# Mutating a nanobody against an Enterobacterales lipoprotein

Target, a lipoprotein from Enterobacterales: MKTLNFLSRAAVIGSAFGLLCGCDNRPDRTLSPREEAKWVTVTFRVPEGITLKPAELLYRSEQCKSVRYNSSNEPHNIPGYNDVEQPFSSQDGSDSRRLRVAVDGGGSCHWQLNSLMVSFRIAGDNPLVKGKEVIDTSYIFDFGDYGLSDGYGTGRAKAFGGEQLALKTDFFPMVVHHIDNKLDLSLFGGDTGREQWRRRYKIVNAKRIDIEPQIHLTKVVELVPPAIRPGNLTATYPDGSSEEIPYIYPDYNKLLSMK

Starting nanobody, numbered sequentially along its chain: EVQLVESGGGLVQPGGSLTLSCAASGFDVRINTMAWYRQAPGKKRELVAGIAFYGDIRYMDSVKGRFTISRDNAKNSVYLQMNSLRAEDTAVYYCARSLSVDLDDESKYDSWGQGTLVTVSS

A model of the two together, with the target as the first chain:
Amino acid sequence: MKTLNFLSRAAVIGSAFGLLCGCDNRPDRTLSPREEAKWVTVTFRVPEGITLKPAELLYRSEQCKSVRYNSSNEPHNIPGYNDVEQPFSSQDGSDSRRLRVAVDGGGSCHWQLNSLMVSFRIAGDNPLVKGKEVIDTSYIFDFGDYGLSDGYGTGRAKAFGGEQLALKTDFFPMVVHHIDNKLDLSLFGGDTGREQWRRRYKIVNAKRIDIEPQIHLTKVVELVPPAIRPGNLTATYPDGSSEEIPYIYPDYNKLLSMK
Amino acid sequence: EVQLVESGGGLVQPGGSLTLSCAASGFDVRINTMAWYRQAPGKKRELVAGIAFYGDIRYMDSVKGRFTISRDNAKNSVYLQMNSLRAEDTAVYYCARSLSVDLDDESKYDSWGQGTLVTVSS
Repeated sequence: MKTLNFLSRAAVIGSAFGLLCGCDNRPDRTLSPREEAKWVTVTFRVPEGITLKPAELLYRSEQCKSVRYNSSNEPHNIPGYNDVEQPFSSQDGSDSRRLRVAVDGGGSCHWQLNSLMVSFRIAGDNPLVKGKEVIDTSYIFDFGDYGLSDGYGTGRAKAFGGEQLALKTDFFPMVVHHIDNKLDLSLFGGDTGREQWRRRYKIVNAKRIDIEPQIHLTKVVELVPPAIRPGNLTATYPDGSSEEIPYIYPDYNKLLSMK
Repeated sequence: EVQLVESGGGLVQPGGSLTLSCAASGFDVRINTMAWYRQAPGKKRELVAGIAFYGDIRYMDSVKGRFTISRDNAKNSVYLQMNSLRAEDTAVYYCARSLSVDLDDESKYDSWGQGTLVTVSS
């Protein structure tokens, strides 16, 4: 995630620096989609109080490889990395944002889209943000098989074979209390450990991905660490009920019943 | 298909230092339980250091004061700073992730890296 964002910015600057310094062990990162290239169109309906970030794209190349070192510190090759940041464009004064992403990225390295990540967060002027560190929430769309799955290594990204994927994932503000009294704020949209994952998809044929997150800003769930450690978290739900949980996520179905 | 990529292993002399890195993708290290495990030849895998979801940190007794676990949100990475290395620290070191609050239960870690070899030898 940070690698994609960091490399996207470095790729823009790195291409300029690569031309200037001429010291380039990196593959040619230029994208040049051909006319017959496949594209996907992504739309994001920006809810009030939400900030949408530029999309992060990870391209891979079998032709232009990267060197990695194994656990014995021996070099080996993996498909090349190319992180690209691409902003969404506005659509005629609406809250809709649009992005066209080349699946066949082309160029001398024949870059192929591996992953597309769409990140958003509660806007900084929202009162919920006060006194808290805001954490981004993301949708992840995998087009290739290399390098990333569902964070469990279990293939829990949901396969989608249709031409249009429409997502209205429900998100709830989640406040996490840390033992140093710092607070984190994120938008919780499901527990991957309980197969309630609603933000990660394996894309087979989609030409369109339409995202309209349903943000329930008044339905805050709070997670508080145990007073005596180790121990369970206490989750306090929007209706005031509490439970002790041995997992890092609250009960998503319970939250859905309160929207 | 690897979610966790370790690096920074190598050959080092006794008393030396190494920093191991674990780059994560597909999840945010700040909001997950993360740990370093190690496995020496002929031994079972053992917890070296862990950092719980809510910030609690644990070390195995033999590394306390020598090793430091940390995480970097900007790089979505977990680190193990290893100082005053000894021959008995020689092992393959693994980064792992758990959705449980329990640092000590190896069975709760559901994502593992491929490991990075640390050899402490004169």

Nothing here is measured in a lab: every structure and every effect comes from computer prediction.

## Tyr54→Leu and Arg58→Lys

Q: In the binder's CDR2, Tyr54 rests against target Ile179, Pro225, Pro226, Arg229 and Leu233, while its backbone hydrogen-bonds to His178 and Ile179. Binder Arg58 only grazes target Pro230. What do Tyr54→Leu and Arg58→Lys do together?

A: The modelled interaction gets weaker, so the starting design remains the template, the best so far. No reliable placement of the binder emerges. Losing the well-surrounded ring is the likelier cause, though the mutations are not tested separately.

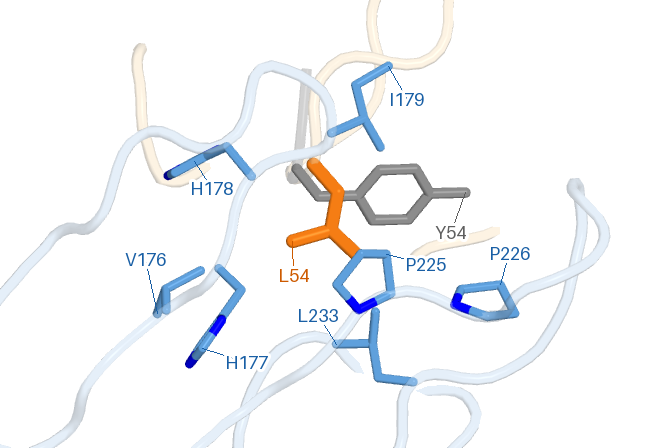
Tyr54→Leu, with the old side chain gray, the new one orange, and target residues including Ile179, Pro225 and Leu233 blue. Each close-up shows one of several predicted models, with close polar atoms joined by dashes; the description keeps to bonds found in a majority of the models.

## Arg30→Ser and Ile31→Tyr

Q: In CDR1, Arg30 forms salt bridges with target Glu133 and Asp184, and binder Ile31 brushes target Ile135 and Ile248. How does the design fare with Arg30→Ser and Ile31→Tyr?

A: The pair weakens the modelled interaction and is dropped. The complex is too uncertain to show new contacts. Lost charge pairing, added bulk or both could be responsible.

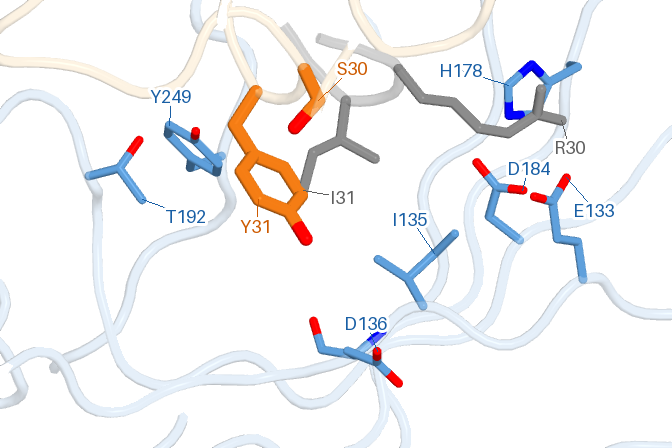
Arg30→Ser and Ile31→Tyr with target Glu133, Ile135, Asp184 and Tyr249.

## Ile31→Met and Tyr54→Thr

Q: Binder Ile31 makes only glancing contact, whereas binder Tyr54 nestles among target Ile179, Pro225 and their neighbours. What follows from Ile31→Met with Tyr54→Thr?

A: A weaker modelled interaction follows, and the template stays. There is no dependable structure to inspect, but threonine is probably too short to cover the surface that tyrosine does. Methionine's share is unknown.

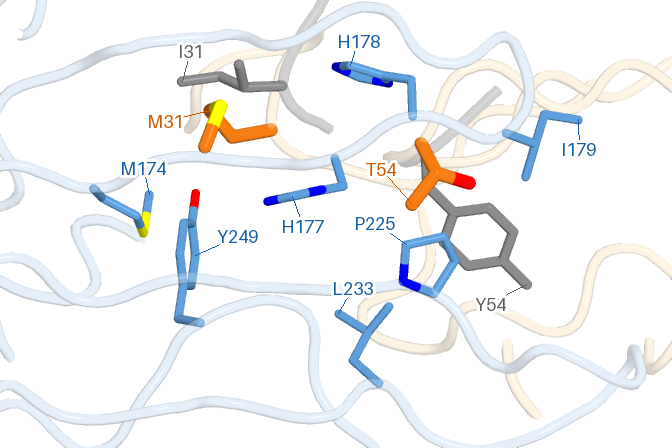
Ile31→Met and Tyr54→Thr with target Ile179, Pro225, Leu233 and Tyr249.

## Leu99→Asp

Q: In CDR3, Leu99 lies against target Ile248 and Tyr249 and shares a backbone hydrogen bond with Ile248. What does Leu99→Asp do?

A: The modelled interaction is about the same, and the template keeps leucine. Aspartate retains the backbone bond and packing with target Ile248 but leaves Tyr249. It forms a salt bridge with target Arg194 while approaching the negative Asp191, so gains and costs may cancel.

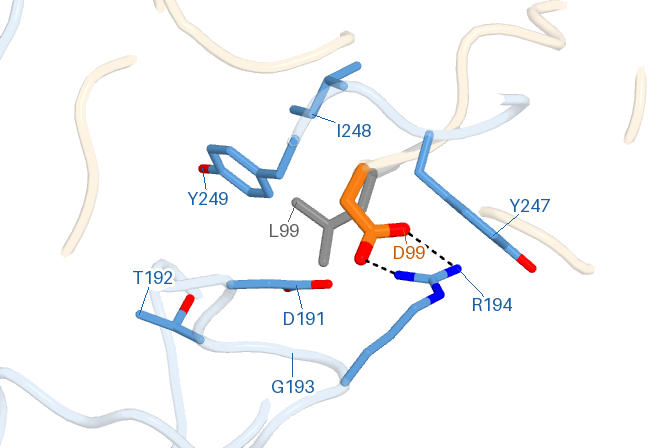
Leu99→Asp with target Asp191, Arg194, Ile248 and Tyr249.

## Leu103→Glu

Q: Leu103, further along CDR3, has no consistent contact with the target. What is the effect of Leu103→Glu?

A: The modelled interaction weakens, and the mutation is discarded. The binder's position becomes uncertain, and the contacts do not explain why. One possibility is that leucine helps shape the loop.

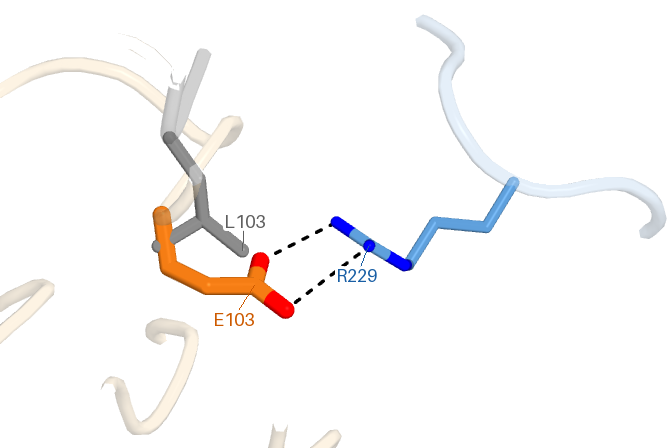
Leu103→Glu with target Arg229.

## Tyr54→Thr

Q: Binder Tyr54 spans target Ile179, Pro225, Pro226, Arg229 and Leu233. What happens with Tyr54→Thr alone?

A: This mutation is enough to make the modelled interaction weaker, so tyrosine stays. The binder cannot be placed with confidence, suggesting that a small hydroxyl-bearing side chain cannot replace the ring's broad packing.

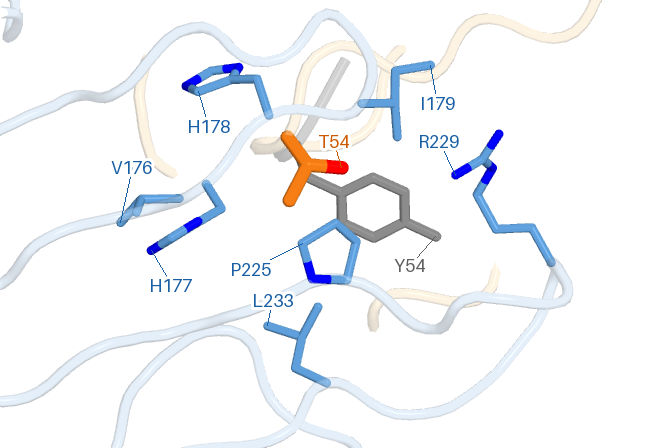
Tyr54→Thr with target Ile179, Pro225, Arg229 and Leu233.

## Ser100→Tyr

Q: In CDR3, Ser100 hydrogen-bonds to the backbone of target Pro246. What comes of Ser100→Tyr?

A: The modelled interaction gets stronger, and this design becomes the template. Tyrosine trades the hydrogen bond for packing against target Pro246 and Tyr247, whose rings plausibly suit an aromatic partner. The binder also shifts, bringing its Arg97 near the similarly charged target Arg156, so the effect may not be purely local.

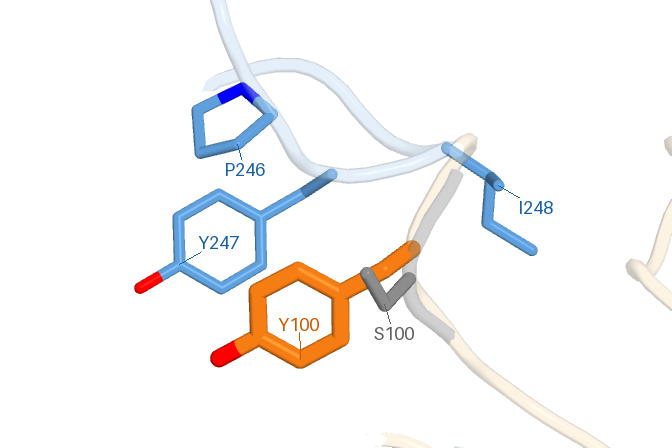
Ser100→Tyr with target Pro246, Tyr247 and Ile248.

## Tyr54→Trp

Q: In this template, binder Tyr54 sits against target Ile179, Pro225, Pro226 and Leu233. How does Tyr54→Trp compare?

A: Tryptophan gives a weaker modelled interaction and is not kept. The backbone bonds survive, but contact with target Pro226 goes, as do the salt bridges from binder Arg30 to target Asp184 and from binder Asp56 to target Arg229. Binder Ile31 gains a backbone bond to target Tyr249, and binder Arg97 leaves target Arg156, apparently without compensating. The larger ring may fit less well and disturb its neighbours.

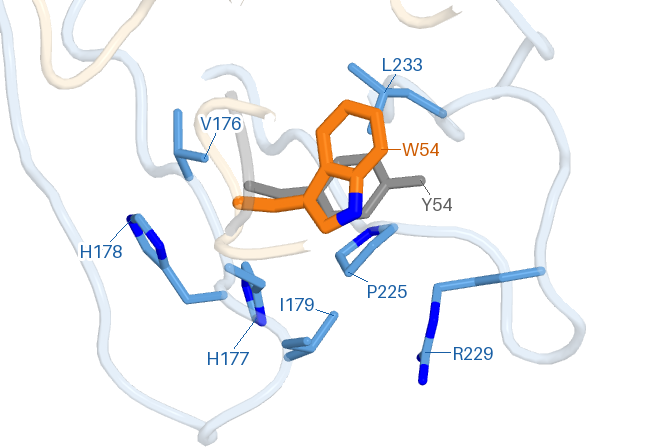
Tyr54→Trp with target Ile179, Pro225, Arg229 and Leu233.

## Gly55→Ser

Q: In CDR2, Gly55 just skims target His178 and Ile179. What does Gly55→Ser change?

A: It strengthens the modelled interaction and joins Tyr100 in the template. Serine both touches and hydrogen-bonds to target His178. A small polar side chain seems to reach a partner that glycine leaves largely unused.

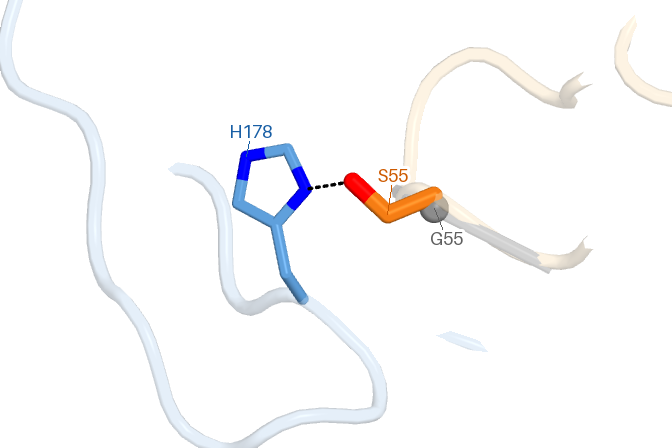
Gly55→Ser with target His178.

## Asn32→Gly and Leu99→Asn

Q: In CDR1, Asn32 lightly contacts target Ile248 and Tyr249. Binder Leu99 holds target Ile248 through packing and a backbone bond. What do Asn32→Gly and Leu99→Asn produce?

A: The modelled interaction becomes far stronger, and both mutations enter the template. Binder Gly32 grazes target Ile248, while binder Asn99 keeps leucine's contacts and adds target Tyr249. Elsewhere, binder Asp28 meets target Ile135, binder Ile31 meets target Tyr249, and binder Tyr54 hydrogen-bonds to the backbone of target Gly231. The loops may settle more snugly, but neither mutation can be credited alone.

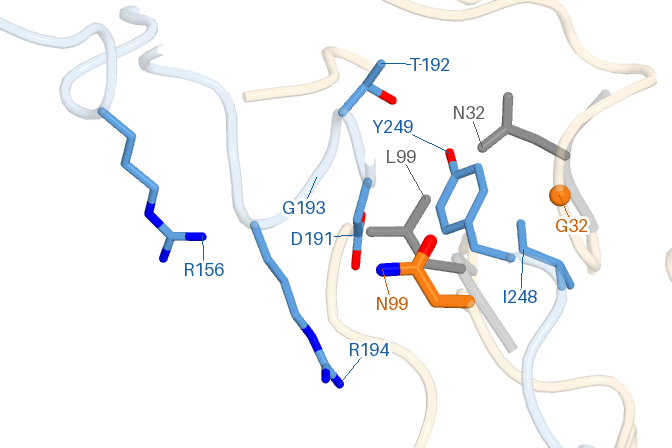
Asn32→Gly and Leu99→Asn with target Asp191, Arg194, Ile248 and Tyr249.

## Asp28→Tyr and Tyr54→Val

Q: Binder Asp28 leans on target Ile135, and binder Tyr54 now combines broad packing with its bond to target Gly231. Where do Asp28→Tyr and Tyr54→Val lead?

A: They lead to a far weaker modelled interaction, and both are dropped. Binder Tyr28 touches target Ile135 and Asp136 and hydrogen-bonds to Ser138. Binder Val54 keeps only the backbone bond to target Ile179 and packing with Pro225. The nanobody shifts, its Arg30 pairing with target Asp184 and its Leu117 leaving target Ser72. Given the earlier trials, the missing ring at 54 is the likelier cause.

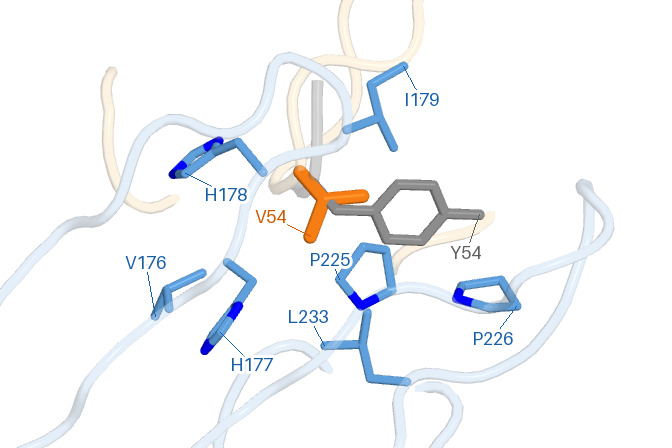
Tyr54→Val with target Ile179, Pro225, Pro226 and Leu233.

## Arg30→Asn

Q: Binder Arg30 lies along target Glu133 and Ile135, forming a salt bridge with the glutamate. What is the result of Arg30→Asn?

A: The modelled interaction gets weaker, so arginine remains. Asparagine scarcely reaches target Glu133, Ile135 or Asp184. Binder Ile31 also loses target Ile135, and binder Leu117 loses target Ser72. Both length and positive charge probably matter here.

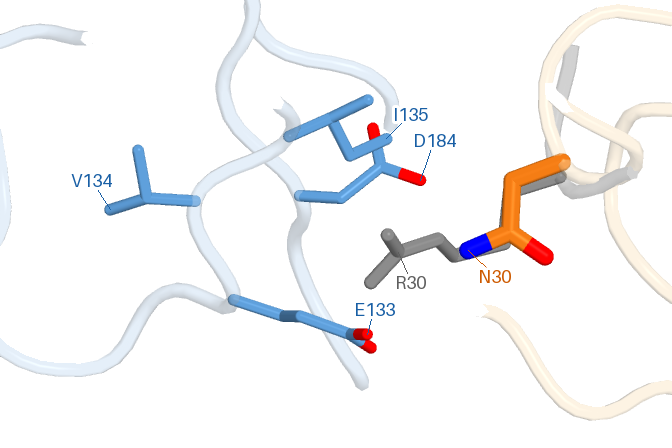
Arg30→Asn with target Glu133, Ile135 and Asp184.

## Arg97→Ala

Q: At the base of CDR3, Arg97 hydrogen-bonds to target Tyr249. How does the design respond to Arg97→Ala?

A: The modelled interaction weakens sharply, and the template is unchanged. Alanine makes no lasting contact, the binder moves, and its Asp28 and Arg30 lose target Ile135 and Glu133 respectively. Arginine may therefore help hold an orientation that lets CDR1 engage.

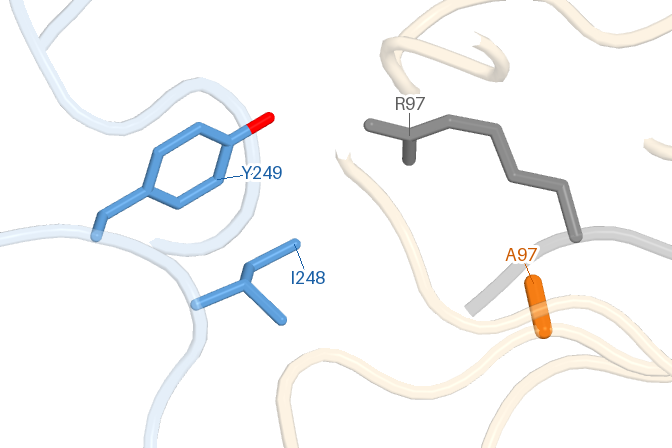
Arg97→Ala with target Ile248 and Tyr249.

## Asp56→Gln

Q: In CDR2, Asp56 contacts target Ile179 and Arg229 and forms a salt bridge with the latter. What happens with Asp56→Gln?

A: The modelled interaction holds roughly steady, and the template keeps aspartate. Glutamine still rests on target Arg229 but gives up the salt bridge and Ile179, while binder Tyr54 loses its bond to target Gly231. These contacts appear dispensable here.

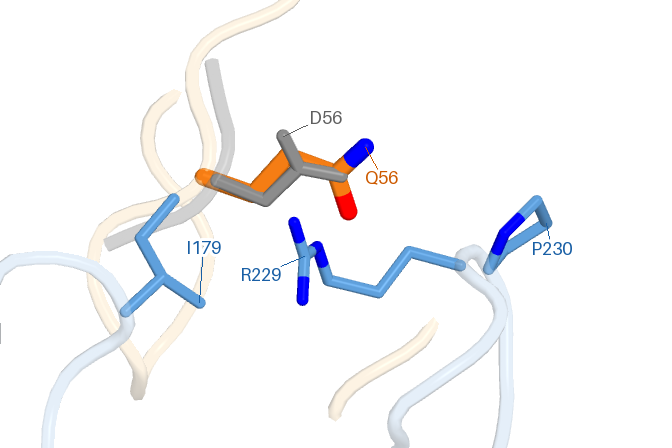
Asp56→Gln with target Ile179, Arg229 and Pro230.

## The design with Asn32→Gly, Gly55→Ser, Leu99→Asn and Ser100→Tyr

The best design carries these four mutations. Its interface is confidently predicted, and its modelled interaction is far stronger than the starting nanobody's.

Final sequence: EVQLVESGGGLVQPGGSLTLSCAASGFDVRIGTMAWYRQAPGKKRELVAGIAFYSDIRYMDSVKGRFTISRDNAKNSVYLQMNSLRAEDTAVYYCARSNYVDLDDESKYDSWGQGTLVTVSS

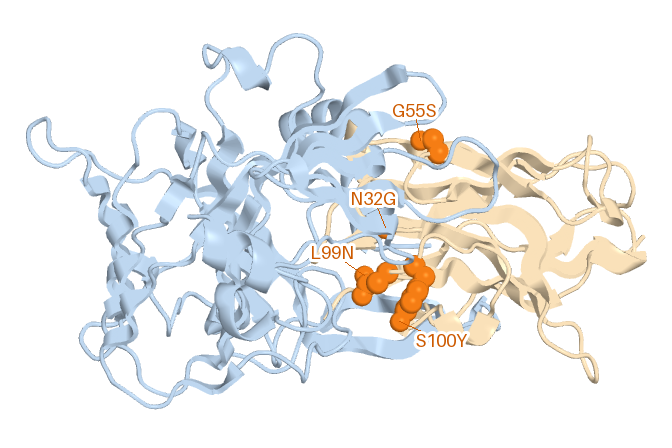
The whole final complex, with the target pale blue, the binder pale orange, and side chains that differ from the start as orange spheres.

## What this target wants from a binder

In CDR2, the predictions favor tyrosine at 54, against the target surface formed by Ile179, Pro225, Pro226 and Leu233, and a small hydrogen-bonding serine at 55 beside target His178. Binder Phe53 occupies a neighbouring hydrophobic patch, though it is never varied. Position 56 accepts aspartate or glutamine.

In CDR3, they favor arginine at 97 to reach target Tyr249, and tyrosine at 100 against target Pro246 and Tyr247. Binder positions 99 and 101 bond to the target through their backbones, which may explain why 99 tolerates different side chains. Asparagine there is favored together with glycine at 32. CDR1 also does best with a long, positive arginine at 30 facing target Glu133.

The predictions argue against shrinking or enlarging binder Tyr54, shortening Arg30 or Arg97, and putting glutamate at 103, even though the leucine there seems to make no regular contact with the target.